# Mutating a minibinder against a bacterial Rrf2 family regulator

The target was a bacterial Rrf2 family transcriptional regulator.

Target sequence: MFTKSCDYGILATFYIANNSNEKKYVGLKEIADATSIPPHFLSKVLSILVKNKILSSTKGLNGGFKLKRNATKINMLDIIKAIDGTDIFDNCLLGLKECSDENPCLIHDHYKIIKEDFINLLSKETLQVLIEHLKNRENKN

Starting binder: MRRRRPMRRLRARLQRALAFFRKLARVAVRILKQNGGPSSESVKKLLKRIYDMIRRLQDIIND

Co-folded model of the target and the binder:
Amino acid sequence: MFTKSCDYGILATFYIANNSNEKKYVGLKEIADATSIPPHFLSKVLSILVKNKILSSTKGLNGGFKLKRNATKINMLDIIKAIDGTDIFDNCLLGLKECSDENPCLIHDHYKIIKEDFINLLSKETLQVLIEHLKNRENKN
Amino acid sequence: MRRRRPMRRLRARLQRALAFFRKLARVAVRILKQNGGPSSESVKKLLKRIYDMIRRLQDIIND
């Protein structure tokens, strides 16, 4: 969403959510083939998502990736924060370190409203909601 | 030429902020196209606010 890495992270996590379960991990090669994400780049993104407890991984013959938490507990904000960090939401867009609620720059109050609305939106968009939306579209056609 | 230096730095910072809001608009449009469900009205409202900020920044930069 904000970077190419973030877009790939969302796509990969969505694929894993649809193709893994308690007994089945999804391997790197399968994810790369299905998503067309370069394998080296995909490996980096998946490692970040494991470190941030969005995915779990295991090594070995039947190893790979699955969700660390239920799809109802993983939202778009979680994935974005894991990959891109939180600096874009916490820092003044004009780069003024003195910028605050008590000492606002010329865009601070307007950005605060937009930021709060965007964060709220992303926290309501769970993987489960996205999975159900796509399944409903497939059933209608 | 003190006025010119602060104006160049401020203009550059405003241009970076404008680029950020345009990126945020593209993200919001992508969410809107993917979802179509209950969040659609929330996304449309957010998108309007983002476009309003883009217009304000453009006016300031072009002043």
């Amino acid at each position: 969403m904000f970077t190419k890495s973030c877009d790939y992270g969302i796509l990969a996590t969505f694929y894993i959510a649809n193709n893994s379960n308690e007994k089945k991990y999804v391997g790197l090669k399968e994810i790369a083939d299905a998503t067309s994400i370069p394998p080296h780049f995909l490996s980096k993104v998946l490692s970040i998502l494991v470190k941030n407890k969005i995915l779990s991984s295991t090594k070995g013959l039947n190893g790979g990736f699955k969700l660390k938490r239920n799809a109802t507990k993983i939202n778009m904000l979680d994935i974005i924060k894991a990959i891109d960090g939180t600096d874009i939401f916490d820092n003044c867009l004009l780069g003024l370190k003195e910028c605050s609620d008590e000492n606002p720059c010329l865009i601070h109050d307007h950005y605060k409203i937009i930021k709060e609305d965007f964060i709220n939106l992303l926290s309501k968009e769970t993987l489960q909601v996205l999975i159900e939306h796509l399944k409903n579209r497939e059933n209608k056609n | 030429m003190r006025r010119r230096r602060p104006m160049r730095r401020l203009r550059a910072r405003l241009q970076r902020a404008l680029a950020f809001f345009r990126k945020l608009a593209r993200v919001a449009v992508r969410i809107l196209k993917q979802n179509g469900g209950p969040s659609s009205e929330s996304v449309k409202k957010l998108l309007k606010r983002i476009y309003d900020m883009i217009r304000r920044l453009q006016d300031i930069i072009n002043d």

All structures and binding effects here are computed predictions, not experimental findings.

## Candidate 1: F20Y

F20, in the binder's first helix, packed against the target's I88, L93 and Y111. The F20Y change decreased predicted affinity, and the starting design stayed. No reliable pose emerged, but a hydroxyl may be costly to bury among these largely nonpolar side chains.

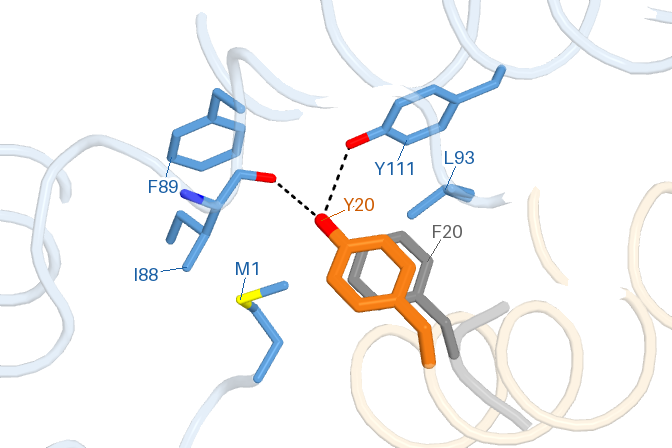
F20Y near target M1, I88, F89, L93 and Y111, with the old side chain gray, the new one orange and target residues blue. Throughout, dashed lines are the polar contacts of just the one model drawn; the text goes by what most predictions agree on, which may be fewer bonds.

## Candidate 2: K23Q+P38R

K23, in the first helix, lay against target F2 and hydrogen bonded to its backbone, while loop residue P38 had no steady partner. K23Q+P38R yielded a tighter predicted binder and became the best design so far.

Q23 stayed against F2 but bonded to the backbone of target M1, and R38 grazed target V129. Binder F20 also picked up target F89, and binder I31 picked up target E125. The binder may have seated better, though neither mutation can be credited separately.

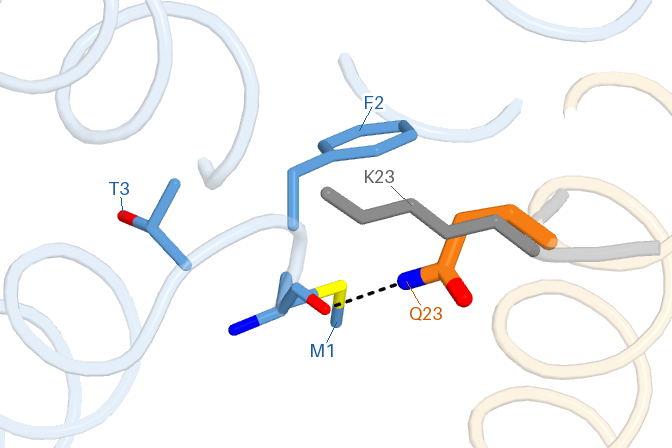
K23Q beside target M1, F2 and T3.

## Candidate 3: F20I+L24R

F20 now rested on the target's F89, L93 and Y111, and L24, a turn along, on its F2 and F118. Together, the mutations appeared to strongly disfavor binding in the model and were dropped. With no dependable pose, I could only suspect that removing a ring while adding a nearby charge unsettled the packing.

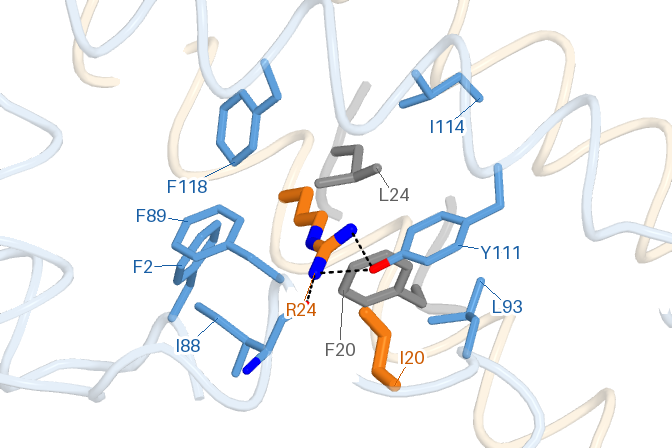
L24R and F20I among target F2, I88, F89, L93, Y111, I114 and F118.

## Candidate 4: R38V+R49N+M53Y

R38 only brushed target V129. In the second helix, R49 lay across target I113 and I114 and formed a salt bridge with D117, while M53 contacted target I107, H110 and I114.

The change sharply decreased predicted affinity and was discarded. The pose was uncertain. Asparagine cannot form that salt bridge, and tyrosine is bulkier and stiffer than methionine, so either could have contributed.

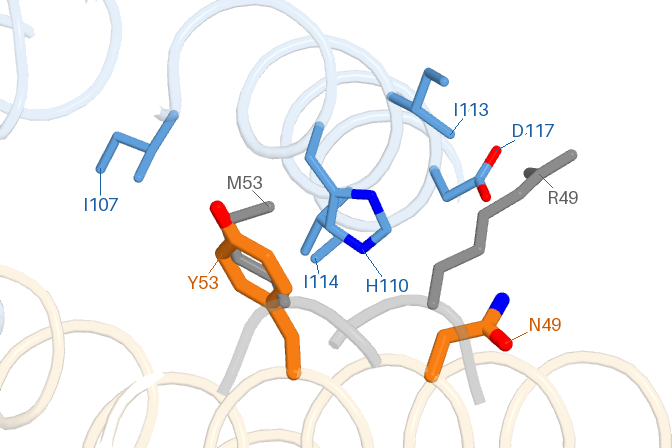
M53Y and R49N with target I107, H110, I113, I114 and D117.

## Candidate 5: R30H+L46I

R30, in the first helix, formed a salt bridge with target D7. L46, in the second, sat against target I114, D117 and F118. R30H+L46I yielded a much looser predicted binder, without a trustworthy pose, and was not kept. The shorter, mostly neutral histidine may have lost the ion pair, or isoleucine's branching near the backbone may have spoiled the fit.

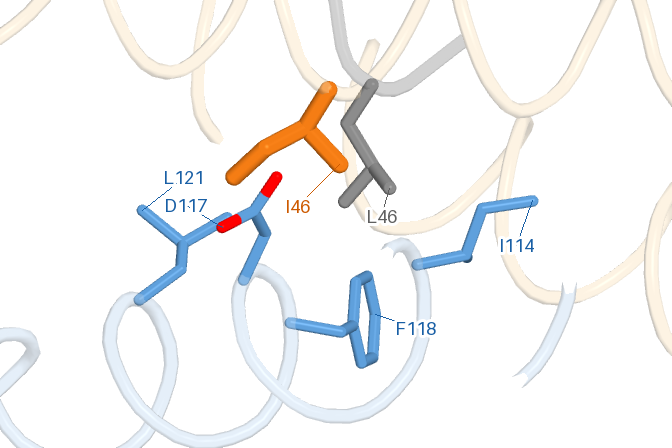
L46I facing target I114, D117, F118 and L121.

## Candidate 6: F21Q+Q23N+R49M

F21, in the first helix, touched target L93, Y111 and I114. Q23 held the target's N-terminus, and R49 paired with its D117. As a set, these mutations appeared to disfavor modelled binding and were dropped.

Q21 retained only L93, and N23 lost the hydrogen bond to M1. M49 still covered target I113 and I114 and made a backbone hydrogen bond to H110, but the salt bridge was gone. New packing by binder R13, L46 and M53 apparently did not compensate.

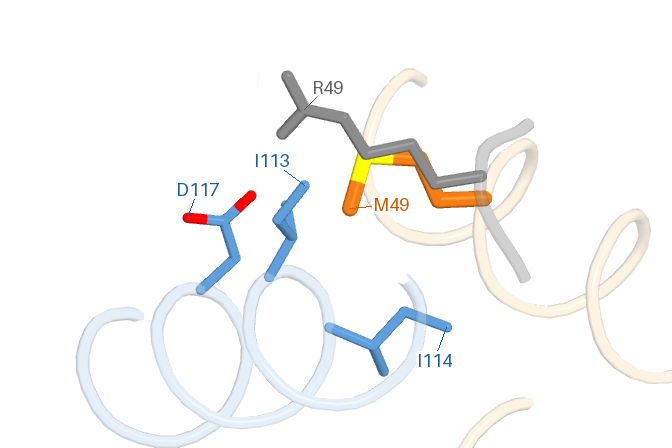
R49M beside target I113, I114 and D117.

## Candidate 7: F20Y+L46Y

F20 sat against the target's F89, L93 and Y111, and L46 against its I114, D117 and F118. The change greatly decreased predicted affinity and was set aside. No convincing pose was found. F20Y had already hurt the starting design, and a large ring at binder position 46 may have added crowding.

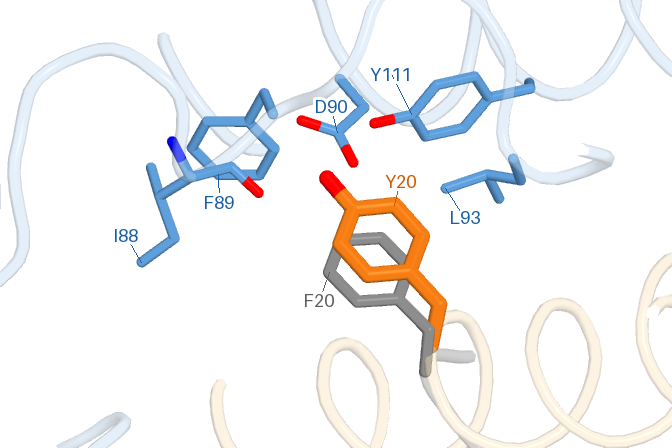
F20Y, laid onto the earlier design's pose, with target I88, F89, D90, L93 and Y111.

## Candidate 8: R13Y+R49K

R13, early in the first helix, leaned on target L94 and hydrogen bonded to its backbone. R49 supplied the charge opposite target D117. R13Y+R49K yielded a far looser predicted binder and was discarded. The pose was unresolved, but lysine preserves the charge, so I suspected the loss of arginine's flexible hydrogen bond donor at position 13.

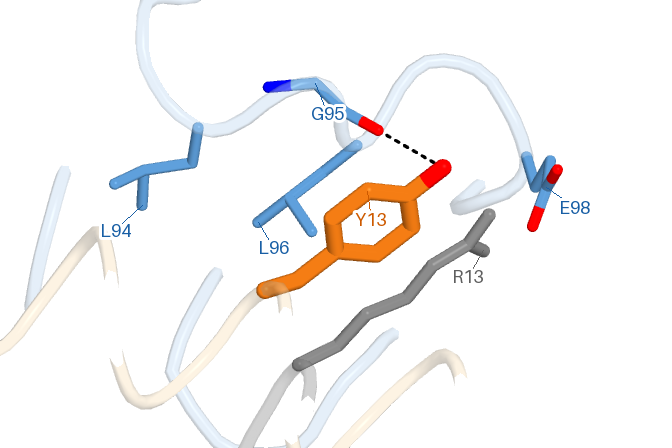
R13Y near target L94, G95, L96 and E98.

## Candidate 9: F20I

This candidate changed only F20, the ring against target F89, L93 and Y111. Taken on its own, F20I appeared to disfavor binding in the model and was not kept. It gave no reliable pose. Since tyrosine also did worse, the site probably wanted a flat, wholly nonpolar ring.

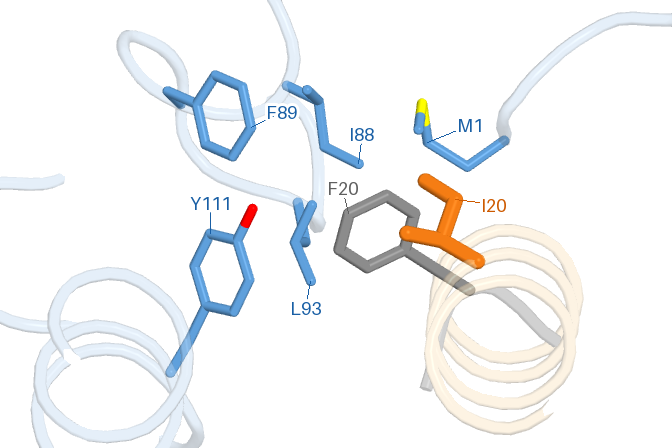
F20I among target M1, I88, F89, L93 and Y111.

## Candidate 10: L24F+I31F

L24 contacted target F2 and F118, while I31, further along the first helix, contacted target L121 and E125. The change steeply decreased predicted affinity and was dropped. No pose was dependable, though the added rings may have been too bulky or rigid to let the helix settle.

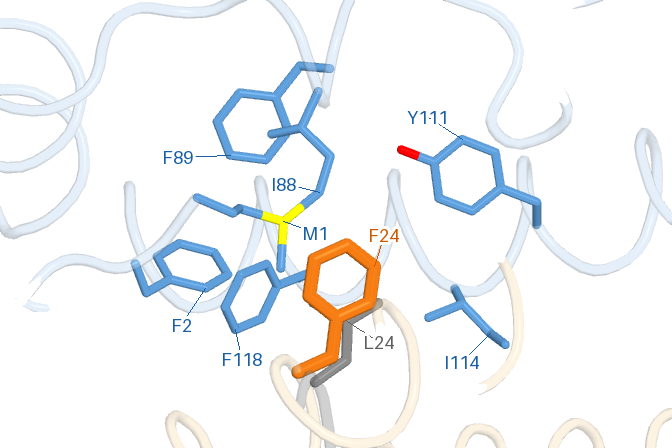
L24F with target M1, F2, I88, F89, Y111, I114 and F118.

## Candidate 11: R13F+Q34T+L57N

R13 bonded to the backbone of target L94. Q34, late in the first helix, made a backbone hydrogen bond with target H133, and L57, in the second, skimmed target I107.

The combination yielded a much looser predicted binder, with no clear pose, and was discarded. Phenylalanine's side chain cannot replace arginine's hydrogen bonding, and threonine and asparagine are relatively poor helix formers, so there were several possible causes.

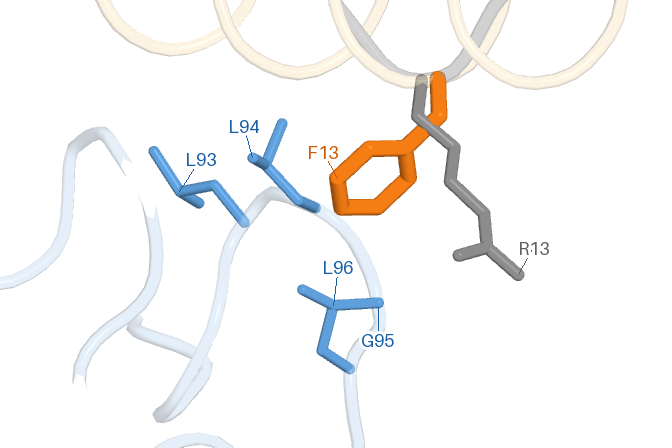
R13F, laid onto the earlier design's pose, with target L93, L94, G95 and L96.

## Candidate 12: A28Q+Q34R

A28, in the first helix, just reached target F118, and Q34 had its backbone hydrogen bond with target H133. Together, the mutations appeared to heavily disfavor modelled binding and were not kept. The pose was uncertain. A polar amide may have suited F118 poorly, or the new arginine may have been repelled by target R137.

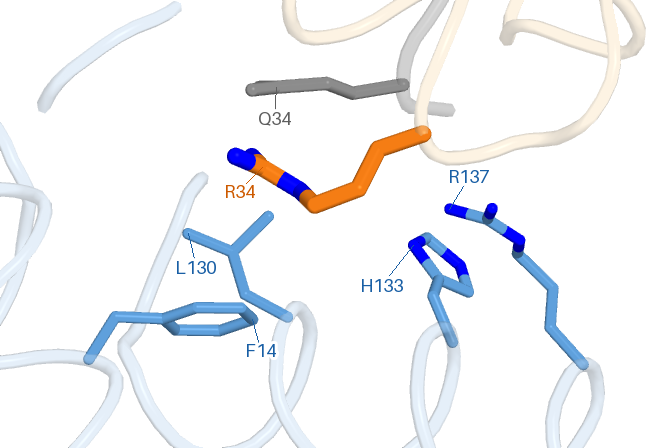
Q34R near target F14, L130, H133 and R137.

## Candidate 13: F20I+I50M

F20 packed against the target's F89, L93 and Y111, and I50, in the second helix, against its I114. The change greatly decreased predicted affinity, left no credible pose and was dropped. The loss exceeded that of F20I alone, suggesting that methionine added a cost here.

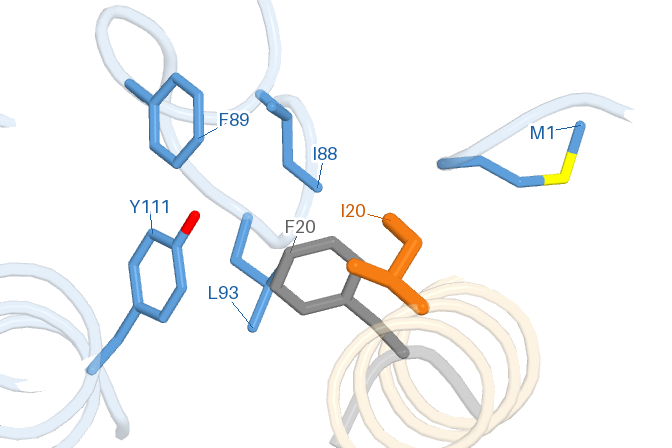
F20I with target M1, I88, F89, L93 and Y111.

## Candidate 14: F21L

F21 spanned the target's L93, Y111 and I114. F21L yielded a tighter predicted binder and became the best design so far.

L21 kept only L93, so its own contacts did not explain the gain. However, binder R13 gained target L96, and binder L57 packed against target I107. A smaller side chain that remained nonpolar may have let both helices settle closer.

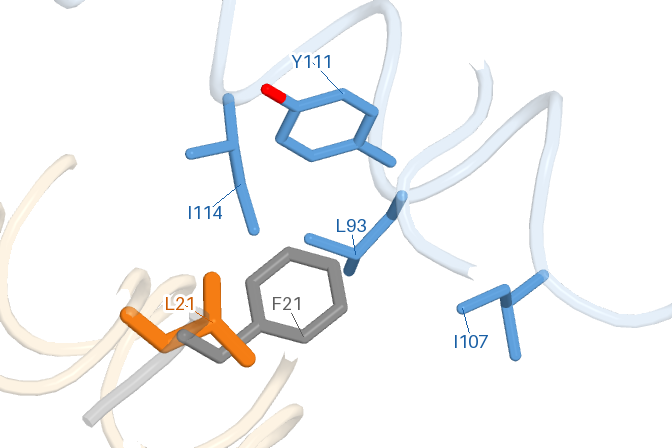
F21L beside target L93, I107, Y111 and I114.

## Candidate 15: R49K+R56F

R49 lay over target I113 and I114 and paired with D117. R56, further along the second helix, rested on target H110 and hydrogen bonded to it. Together, the mutations appeared to favor binding in the model, and both were carried forward.

K49 preserved the packing and the salt bridge. F56 gave up H110 for target L106 and I107. Covering that hydrophobic patch was the likelier source of the gain, although neither mutation was tested alone.

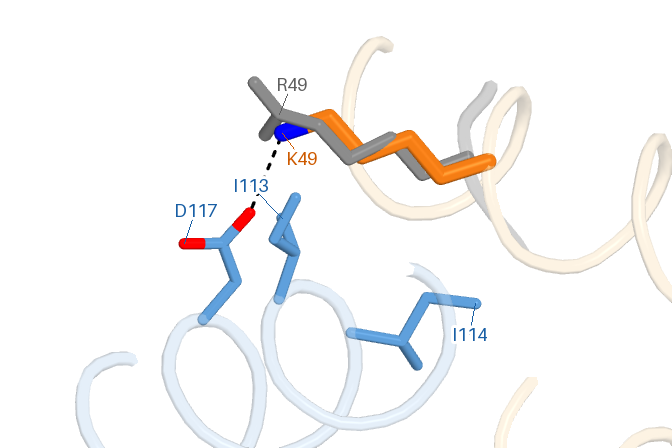
R49K facing target I113, I114 and D117.

## Candidate 16: A17V+I31K+N35Y

Along the first helix, A17 touched target L93, I31 touched target L121 and E125, and N35 hydrogen bonded to E125 while resting on target H133. The change sharply decreased predicted affinity and was discarded. Without a reliable pose, crowding by valine or tyrosine and a charge beside L121 all remained possible explanations.

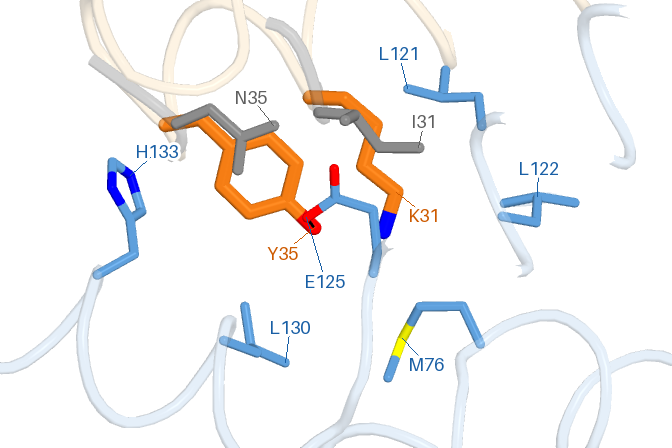
N35Y and I31K with target M76, L121, L122, E125, L130 and H133.

## Candidate 17: N35L

This candidate altered only N35, the partner of target E125 and H133. N35L yielded a looser predicted binder and was not kept.

L35 made only glancing contact with either residue. Target M1 also lost binder V27 and met binder F20 instead. Leucine probably gave up the hydrogen bond without gaining useful packing in return.

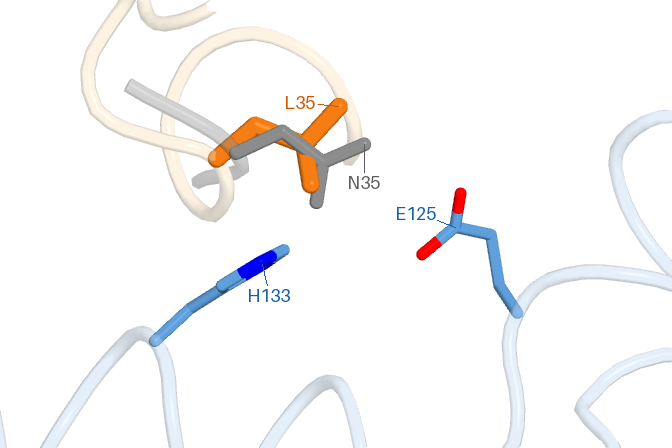
N35L beside target E125 and H133.

## Candidate 18: L24R+A28L+Q34L

L24 packed against target F2 and F118. A28 grazed target F118 and L121, and Q34 now only skimmed target L130, H133 and R137. As a set, the mutations appeared to favor modelled binding and were kept.

R24 formed a salt bridge with target D84 while lying against I88 and F118. L28 packed against F118, and L34 met target F14 and L130, with a backbone hydrogen bond to R137. Binder Q23 released target M1 and F2, while binder R26 gained target K4 and D7, and binder V27 gained target I10.

The leucines probably filled underused space while arginine found an acidic partner, but none was isolated. L24R had also been in a much weaker prediction alongside F20I, so its value may depend on its neighbors.

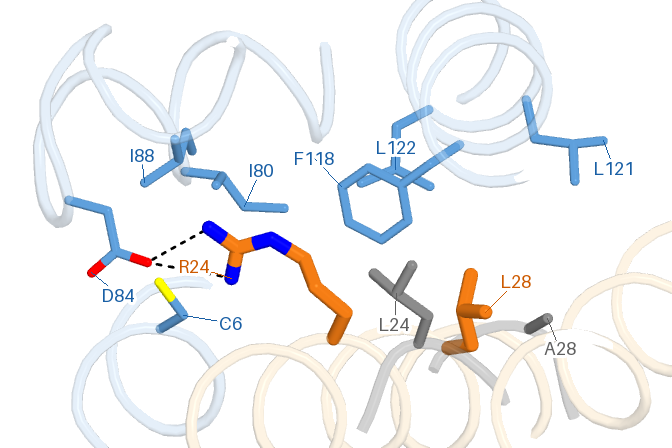
L24R and A28L among target C6, I80, D84, I88, F118, L121 and L122.

## The final design and what the target wants

Candidate 18 was the best overall, with a confidently modelled interface and far better predicted binding than the start. It carried F21L, K23Q, L24R, A28L, Q34L, P38R, R49K and R56F.

Final binder: MRRRRPMRRLRARLQRALAFLRQRARVLVRILKLNGGRSSESVKKLLKKIYDMIRFLQDIIND

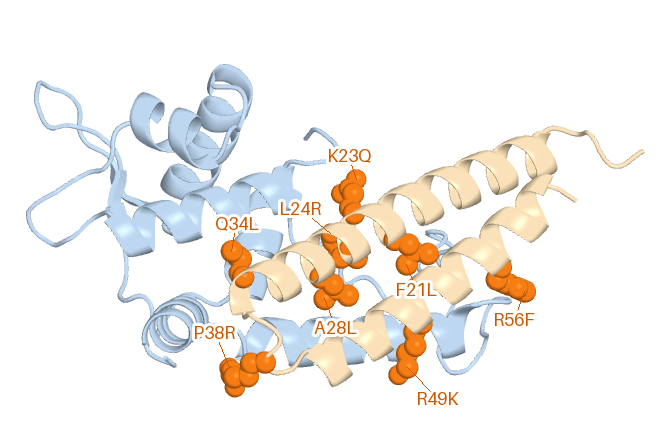
The final complex, with the target pale blue, the binder pale orange and side chains that differ from the start as orange spheres.

The predictions favored a well-fitted hydrophobic face. The clearest preferences, from single mutations, were for phenylalanine at binder position 20, against target I88, L93 and Y111, and for leucine over phenylalanine at 21. Binder V27, L28, I31, L46, I50 and M53 covered the surface around target I114, F118 and L122. Binder L34 extended that coverage to target F14 and L130, and binder F56 and L57 to target I107.

Around this face, the favored designs paired positive charges with target aspartates: binder R24 with D84, R30 with D7, and K49 with D117. They also kept binder R13 for the backbone of target L94 and G95. Asparagine beat leucine at binder position 35, although its hydrogen bond to target E125 was absent from the final model.

The predictions argued most directly against tyrosine or isoleucine at binder position 20 and leucine at 35. More tentatively, because these came only in combinations, they disfavored aromatic rings at 13, 24, 31, 46 and 53, and losing the positive charge at 30 or 49.